Student: What surface of the target does this minibinder cover?

Tutor: A patch of the peptide methionine sulfoxide reductase MsrB made mostly of loops, mixing aromatic and charged side chains. All structures and binding effects here are computed predictions, not measurements.

Student: The target sequence is: MTGTPSDTSSPDGTGPVAFSDDELRARLTPLQYEVTQRAGTERAFTGVYWNCHDEGTYRCVVCDAVLFSSDTKYDSGSGWPSFYDVCDPDAVEIRIDTSHGMVREEVVCARCGAHLGHRFPDGPRPTGQRYCMNSAALRLEPRSGDDADAH

The starting binder, our first running best, is: MSNLELAKIINNYFLKKFGVEMDVEILRKALEGVKKKAKKQSGRPDSPELTEAEMKYIIRIILEAYDSRPKNPELSEKERNEIRKDLLEILKAQ

The predicted pose of the binder on its target:
Amino acid sequence: MTGTPSDTSSPDGTGPVAFSDDELRARLTPLQYEVTQRAGTERAFTGVYWNCHDEGTYRCVVCDAVLFSSDTKYDSGSGWPSFYDVCDPDAVEIRIDTSHGMVREEVVCARCGAHLGHRFPDGPRPTGQRYCMNSAALRLEPRSGDDADAH
Amino acid sequence: MSNLELAKIINNYFLKKFGVEMDVEILRKALEGVKKKAKKQSGRPDSPELTEAEMKYIIRIILEAYDSRPKNPELSEKERNEIRKDLLEILKAQ
């Protein structure tokens, strides 16, 4: 057993996972569904994580894949939670969107395809990247057992 | 000029030019957040004046806020360039 969740659409547990639309609508809030399944964007300064400084791991709200660490989270001033790096380069897929002659980088969960947000080249060192994510696409798993004021 | 006054000017620009209300409080928070970010990155004291790079950054944040609202009409690249120019002039007038 690889420890991957059971999934009849991915026999080795190594590919994308898919969930039925009925399950997603029943499990996700309307905003979570709109963001992850319809590529919507939550309003700036309204999400639960844009000003969150709690330590932990940000997981995909749809499939629980690990996406970001609080260690790479920073205050961008944008009104959305922003990270300068992913936990793992394979955790997300970057898609190029050239609609209307404008180039943007869409960020999707590599495991389930959920829309997460966009990436911009105006982030801080060391990467120069701003992963501008919707709170509605993420779930913070607090760091367990850690001393909050150790560092 | 205060972030509130500047936010009102930017909101009025969008109302007059595009018929779009941007939400003055959202704009004020973005201005405040960008100035705080700039202070942290540069190490300089709080300053009411934005550098040109900071002005361009806040214009991008404003356009991201515009794009995030599904009721707002999609902007062409020509319109985006016009907005960038006009907002830069507004910000430089501070």

In the binder's second helix, Lys29 rests against target Phe45. Could mutating lysine 29 to leucine weaken the interaction?

Tutor: Yes, it is predicted to weaken it greatly. No reliable pose emerges, so the cause is uncertain, but branched leucine may fit that ring less well than long, flexible lysine.

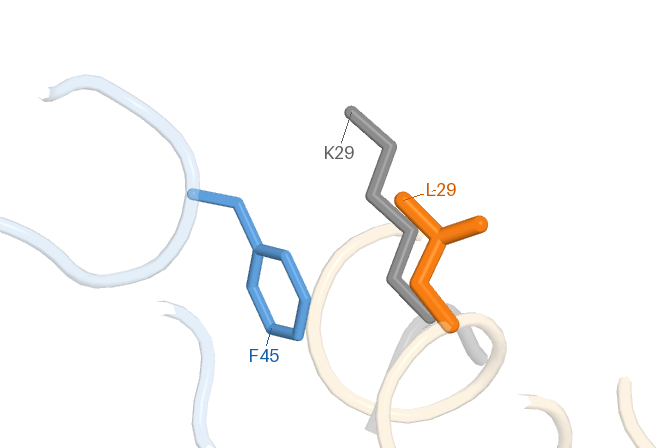
Lysine 29 to leucine, overlaid on the earlier pose near target Phe45, with the old side chain gray, the new orange and the target blue. Here and below, any dashes link polar atoms that lie close in one sampled model; the description keeps to bonds found in a majority of the models.

Student: Binder Val34 grazes target Gly77. Describe how the valine 34 to serine candidate binds compared with the running best.

Tutor: It is predicted to bind more tightly, and becomes the running best. Serine only brushes target Ser76 and Gly77. Elsewhere, binder Ser68 and Glu74 gain hydrogen bonds to the backbones of target Ala44 and His100, respectively, while Ser68 leaves target Thr41. The smaller residue may let the binder settle differently.

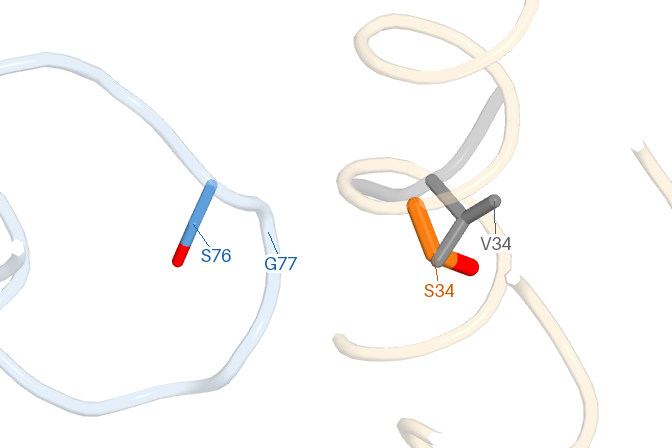
Valine 34 to serine beside target Ser76 and Gly77.

Student: In the binder's third helix, Arg60 forms a salt bridge with target Asp122. Would arginine 60 to histidine tighten or loosen the grip?

Tutor: Loosen it sharply, by prediction, leaving no dependable pose. Histidine is shorter and mostly neutral, so it probably cannot maintain that bridge.

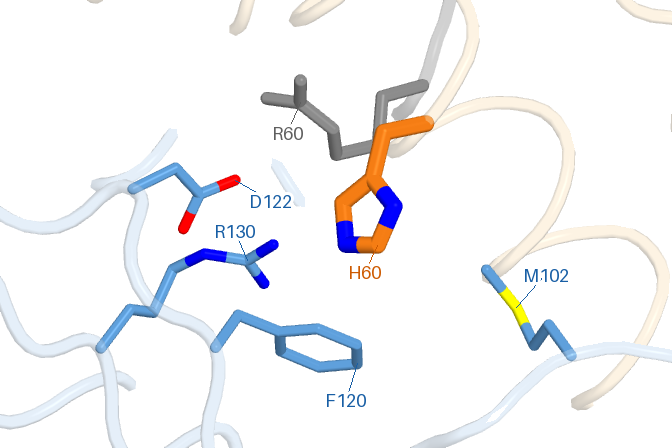
Arginine 60 to histidine near target Met102, Phe120, Asp122 and Arg130.

Student: Binder Ala30 touches target Phe45, and Tyr57 meets target Ser76 and Asp122. In a binder loop, Glu74 hydrogen-bonds to target His100 and Gly101, and Leu75 skims that histidine. Could alanine 30 to leucine, tyrosine 57 to asparagine, glutamate 74 to arginine and leucine 75 to phenylalanine together weaken binding?

Tutor: Yes, a large loss is expected, and the binder's placement becomes uncertain. Crowding at 30 or losing the tyrosine's reach could contribute, but neither is isolated.

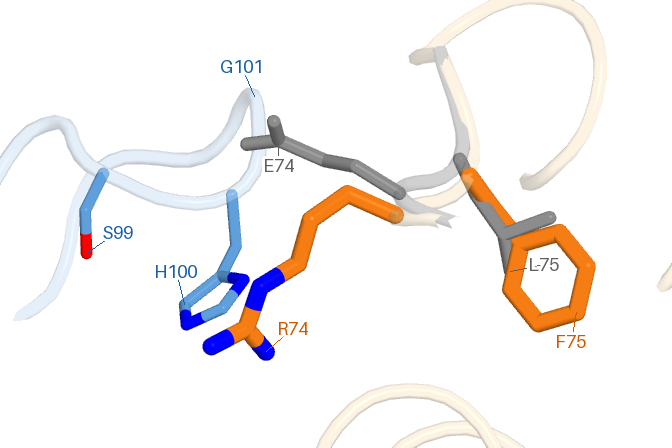
Glutamate 74 to arginine and leucine 75 to phenylalanine, overlaid near target Ser99, His100 and Gly101.

Student: Binder Ser34 brushes target Ser76, Ile61 touches target Ser78, Ser68 meets target Arg43, Ala44 and Trp80, and Pro70 grazes that arginine. How does a candidate with serine 34 to glutamine, isoleucine 61 to arginine, serine 68 to histidine and proline 70 to glutamate compare?

Tutor: Its predicted binding is far weaker than the running best's, with no trustworthy pose. Every replacement is larger, so together they may overcrowd the interface.

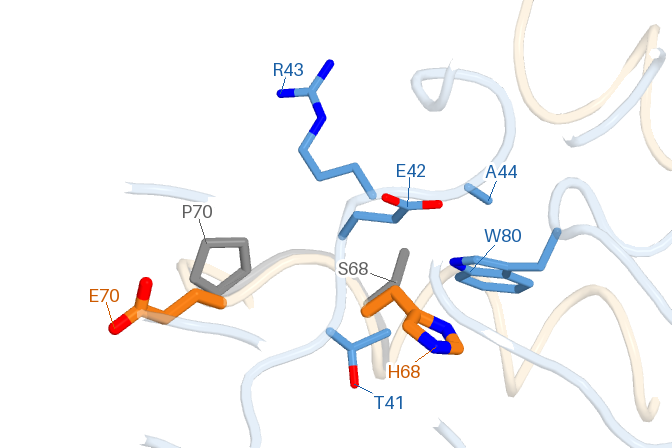
Serine 68 to histidine and proline 70 to glutamate, overlaid near target Arg43, Ala44 and Trp80.

Student: Binder Asp67 lightly touches target Met102, while Arg60 pairs with target Asp122, and Glu74 and Leu75 adjoin target His100. Would arginine 60 to leucine, aspartate 67 to glutamate, glutamate 74 to aspartate and leucine 75 to tyrosine tighten or loosen the hold?

Tutor: The modelled hold loosens greatly, and the contacts are unclear. Leucine cannot form the salt bridge, though the other mutations may share the blame.

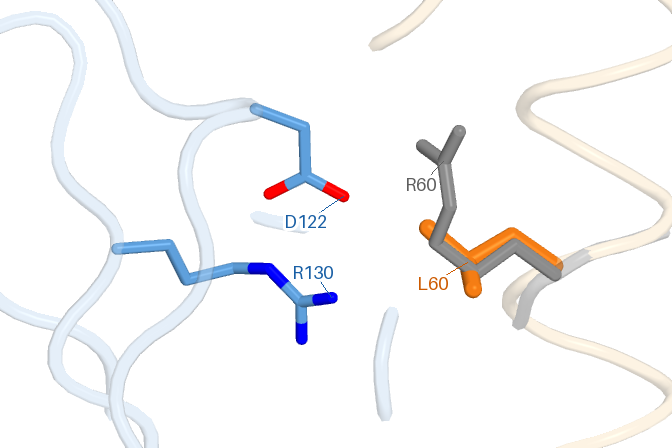
Arginine 60 to leucine, overlaid near target Asp122 and Arg130.

Student: Binder Ile61 and Ser68 lie against target Ser78 and Trp80, Arg69 sits near the like-charged target Arg43, and Glu77 skims target Gly101. Could isoleucine 61 to threonine, serine 68 to aspartate, arginine 69 to lysine and glutamate 77 to glutamine weaken the interaction?

Tutor: Yes, severely, according to the prediction, which finds no firm arrangement. Reduced packing at 61 and a charge pressed against the tryptophan are possible causes.

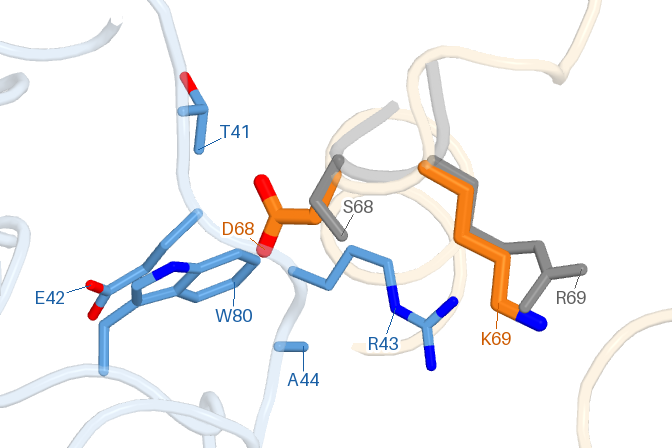
Serine 68 to aspartate and arginine 69 to lysine, overlaid near target Arg43, Ala44 and Trp80.

Student: Binder Lys29, Arg60, Ser68 and Arg80 contact target Phe45, Asp122, Trp80 and Met102, respectively. Describe binding after lysine 29 to leucine, arginine 60 to histidine, serine 68 to leucine and arginine 80 to isoleucine.

Tutor: It is computed to be far weaker, without a credible pose. The first two mutations each do similar harm alone, so this says little about the other two.

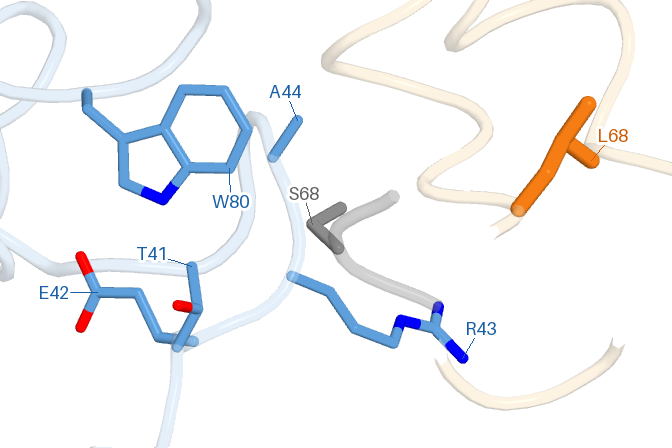
Serine 68 to leucine, overlaid near target Arg43, Ala44 and Trp80.

Student: Binder Glu74 leans on target His100 and hydrogen-bonds to the backbone there and at Gly101. Would glutamate 74 to serine alone tighten or loosen the grip?

Tutor: Loosen it, the prediction says. Serine loses both bonds and scarcely reaches the histidine, suggesting it is too short for this contact.

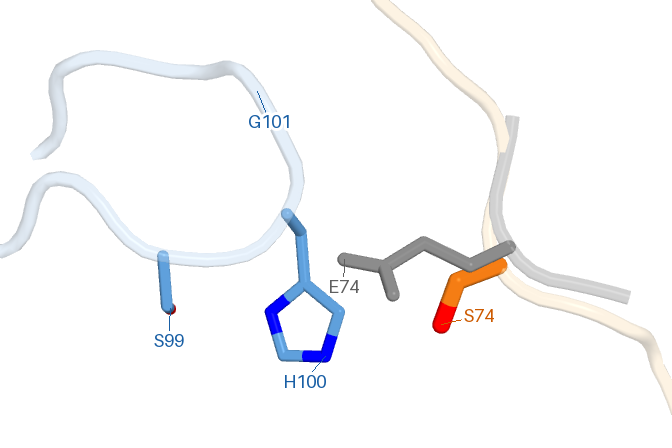
Glutamate 74 to serine beside target Ser99, His100 and Gly101.

Student: In the binder's fourth helix, Arg80 rests on target Met102. Could arginine 80 to aspartate weaken the interaction?

Tutor: Yes, weaker binding is expected, although aspartate still touches the methionine. Binder Asp23 and Asp67 gain salt bridges to target Arg43 and Arg104, and Ser68 regains target Thr41, but the hydrogen bonds to the backbones of target Ala44 and His100 disappear. Those bonds may matter more than the added bridges.

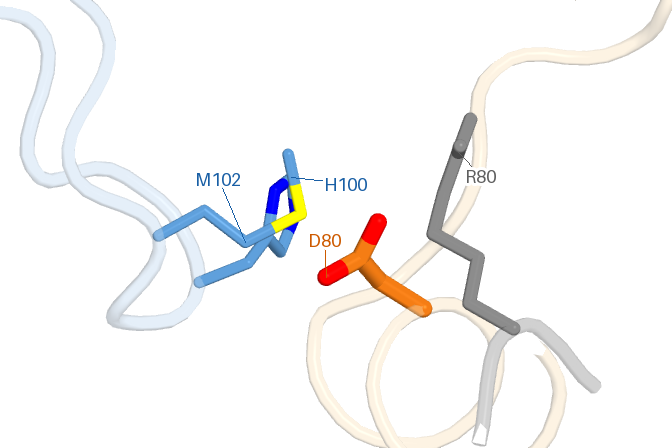
Arginine 80 to aspartate beside target His100 and Met102.

Student: Binder Glu64 lies against target Trp80 and bridges to target Arg130. Binder Tyr57 and Arg60 meet target Asp122, and Leu75 grazes target His100. How does a candidate with tyrosine 57 to histidine, arginine 60 to lysine, glutamate 64 to tryptophan and leucine 75 to tyrosine bind?

Tutor: Far more weakly than the running best, by prediction, with no settled pose. Swapping a salt bridge for a bulky ring at 64 is a plausible but unisolated cause.

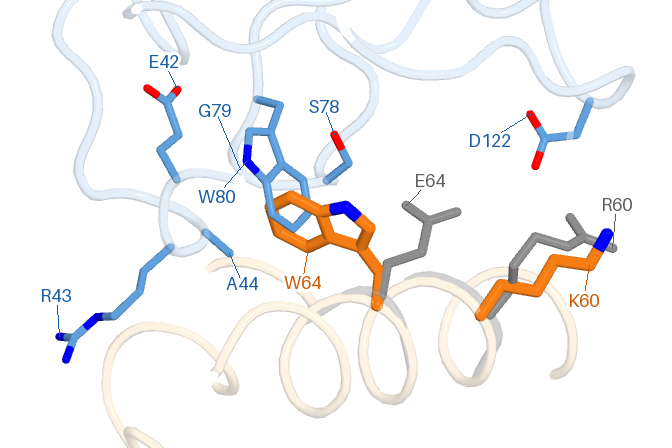
Glutamate 64 to tryptophan and arginine 60 to lysine, overlaid near target Arg43, Ser78, Trp80 and Asp122.

Student: Take lysine 29 to methionine, arginine 60 to histidine, serine 68 to valine and glutamate 74 to lysine, at positions touching target Phe45, Asp122, Trp80 and His100, respectively. Would they tighten or loosen the hold?

Tutor: They are expected to loosen it greatly. No contacts can be read reliably, but histidine at 60 could be enough to explain the loss.

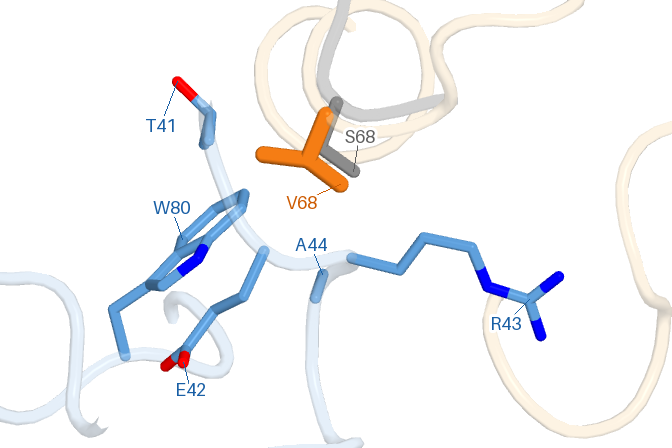
Serine 68 to valine, overlaid near target Arg43, Ala44 and Trp80.

Student: Binder Lys37 lies against target Tyr74 and Ser76, binder Glu74 engages target His100 and Gly101, and binder Val20 and Ala38 make no consistent contact. Could valine 20 to isoleucine, lysine 37 to phenylalanine, alanine 38 to valine and glutamate 74 to isoleucine weaken binding?

Tutor: Unlikely; they are predicted to strengthen it, and all four join the running best. Phe37 keeps lysine's partners and adds target Pro124, which binder Gln41 now touches too. Ile74 loses the hydrogen bonds but, unlike serine, stays against target His100. An aromatic ring plausibly suits the tyrosine and proline surface, though no single mutation can take the credit.

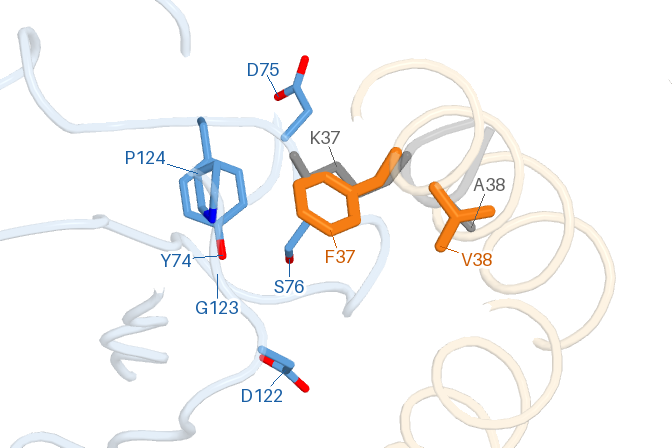
Lysine 37 to phenylalanine and alanine 38 to valine near target Tyr74, Ser76 and Pro124.

Student: Binder Phe37 and Ile74 now hold those contacts, while Ser34 brushes target Ser76 and Glu77 skims target Gly101. Describe binding after serine 34 to asparagine, phenylalanine 37 to histidine, isoleucine 74 to leucine and glutamate 77 to histidine.

Tutor: Predicted binding is far weaker, and the pose is unresolved. A more polar ring at 37 or extra bulk at 34 might contribute.

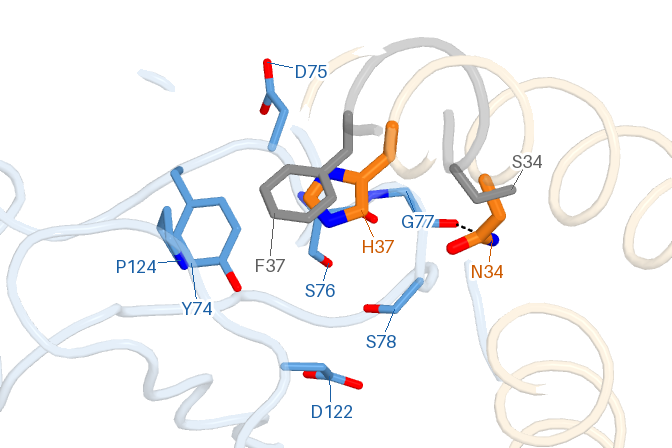
Phenylalanine 37 to histidine and serine 34 to asparagine near target Tyr74, Ser76, Gly77 and Pro124.

Student: Binder Arg60 both presses against target Asp122 and pairs with its charge. Would arginine 60 to lysine tighten or loosen the grip?

Tutor: Likely neither; predicted binding is about the same, so arginine stays. Lysine loses the packing but keeps the salt bridge, suggesting that a positive charge with enough reach is what counts.

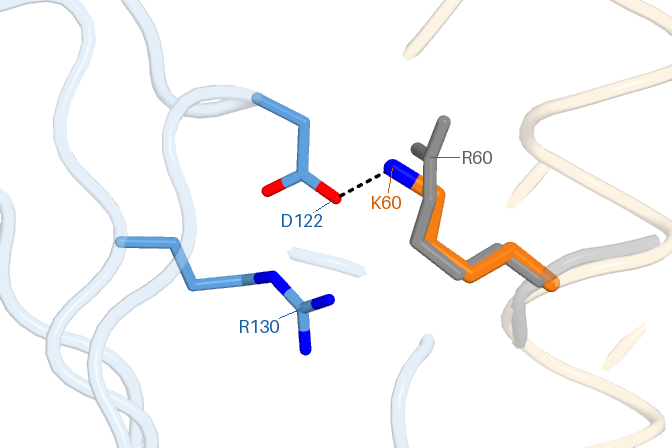
Arginine 60 to lysine near target Asp122 and Arg130.

Student: Which candidate is best overall?

Tutor: The one carrying Ile20, Ser34, Phe37, Val38 and Ile74, predicted to bind far better than the start, with a confidently modelled interface: MSNLELAKIINNYFLKKFGIEMDVEILRKALEGSKKFVKKQSGRPDSPELTEAEMKYIIRIILEAYDSRPKNPILSEKERNEIRKDLLEILKAQ

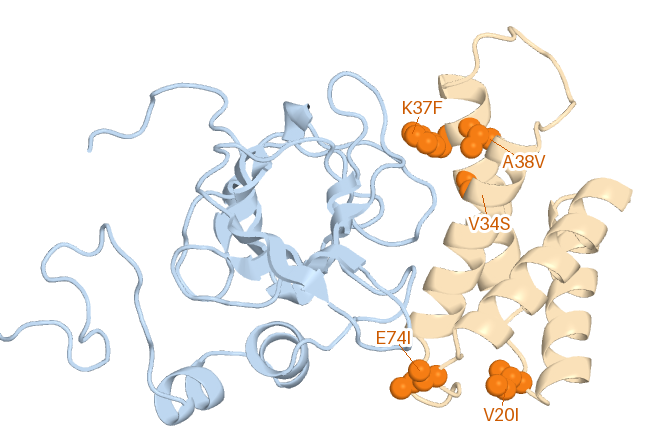
The final complex, with the target pale blue, the binder pale orange and side chains that differ from the start as orange spheres.

Student: What does this target want from a binder?

Tutor: On the binder's second helix, the predictions favor Ile26, Lys29 and Ala30 around target Phe45, a small serine at 34, and probably a nonpolar ring at 37 against target Tyr74 and Pro124.

On the third, they favor a long positive side chain at 60 for target Asp122. Less certainly, since these change only in groups, they favor Tyr57 bonding to the backbone of target Ser76, Ile61 against target Ser78, Glu64 pairing with target Arg130, and a small hydrogen-bonding residue at 68 beside target Ala44 and Trp80.

Further along, they favor enough side chain at 74 to lie against target His100, and Arg80 beside target Met102. They argue against leucine at 29, histidine at 60, serine at 74 and aspartate at 80, and for caution in replacing several interface residues at once.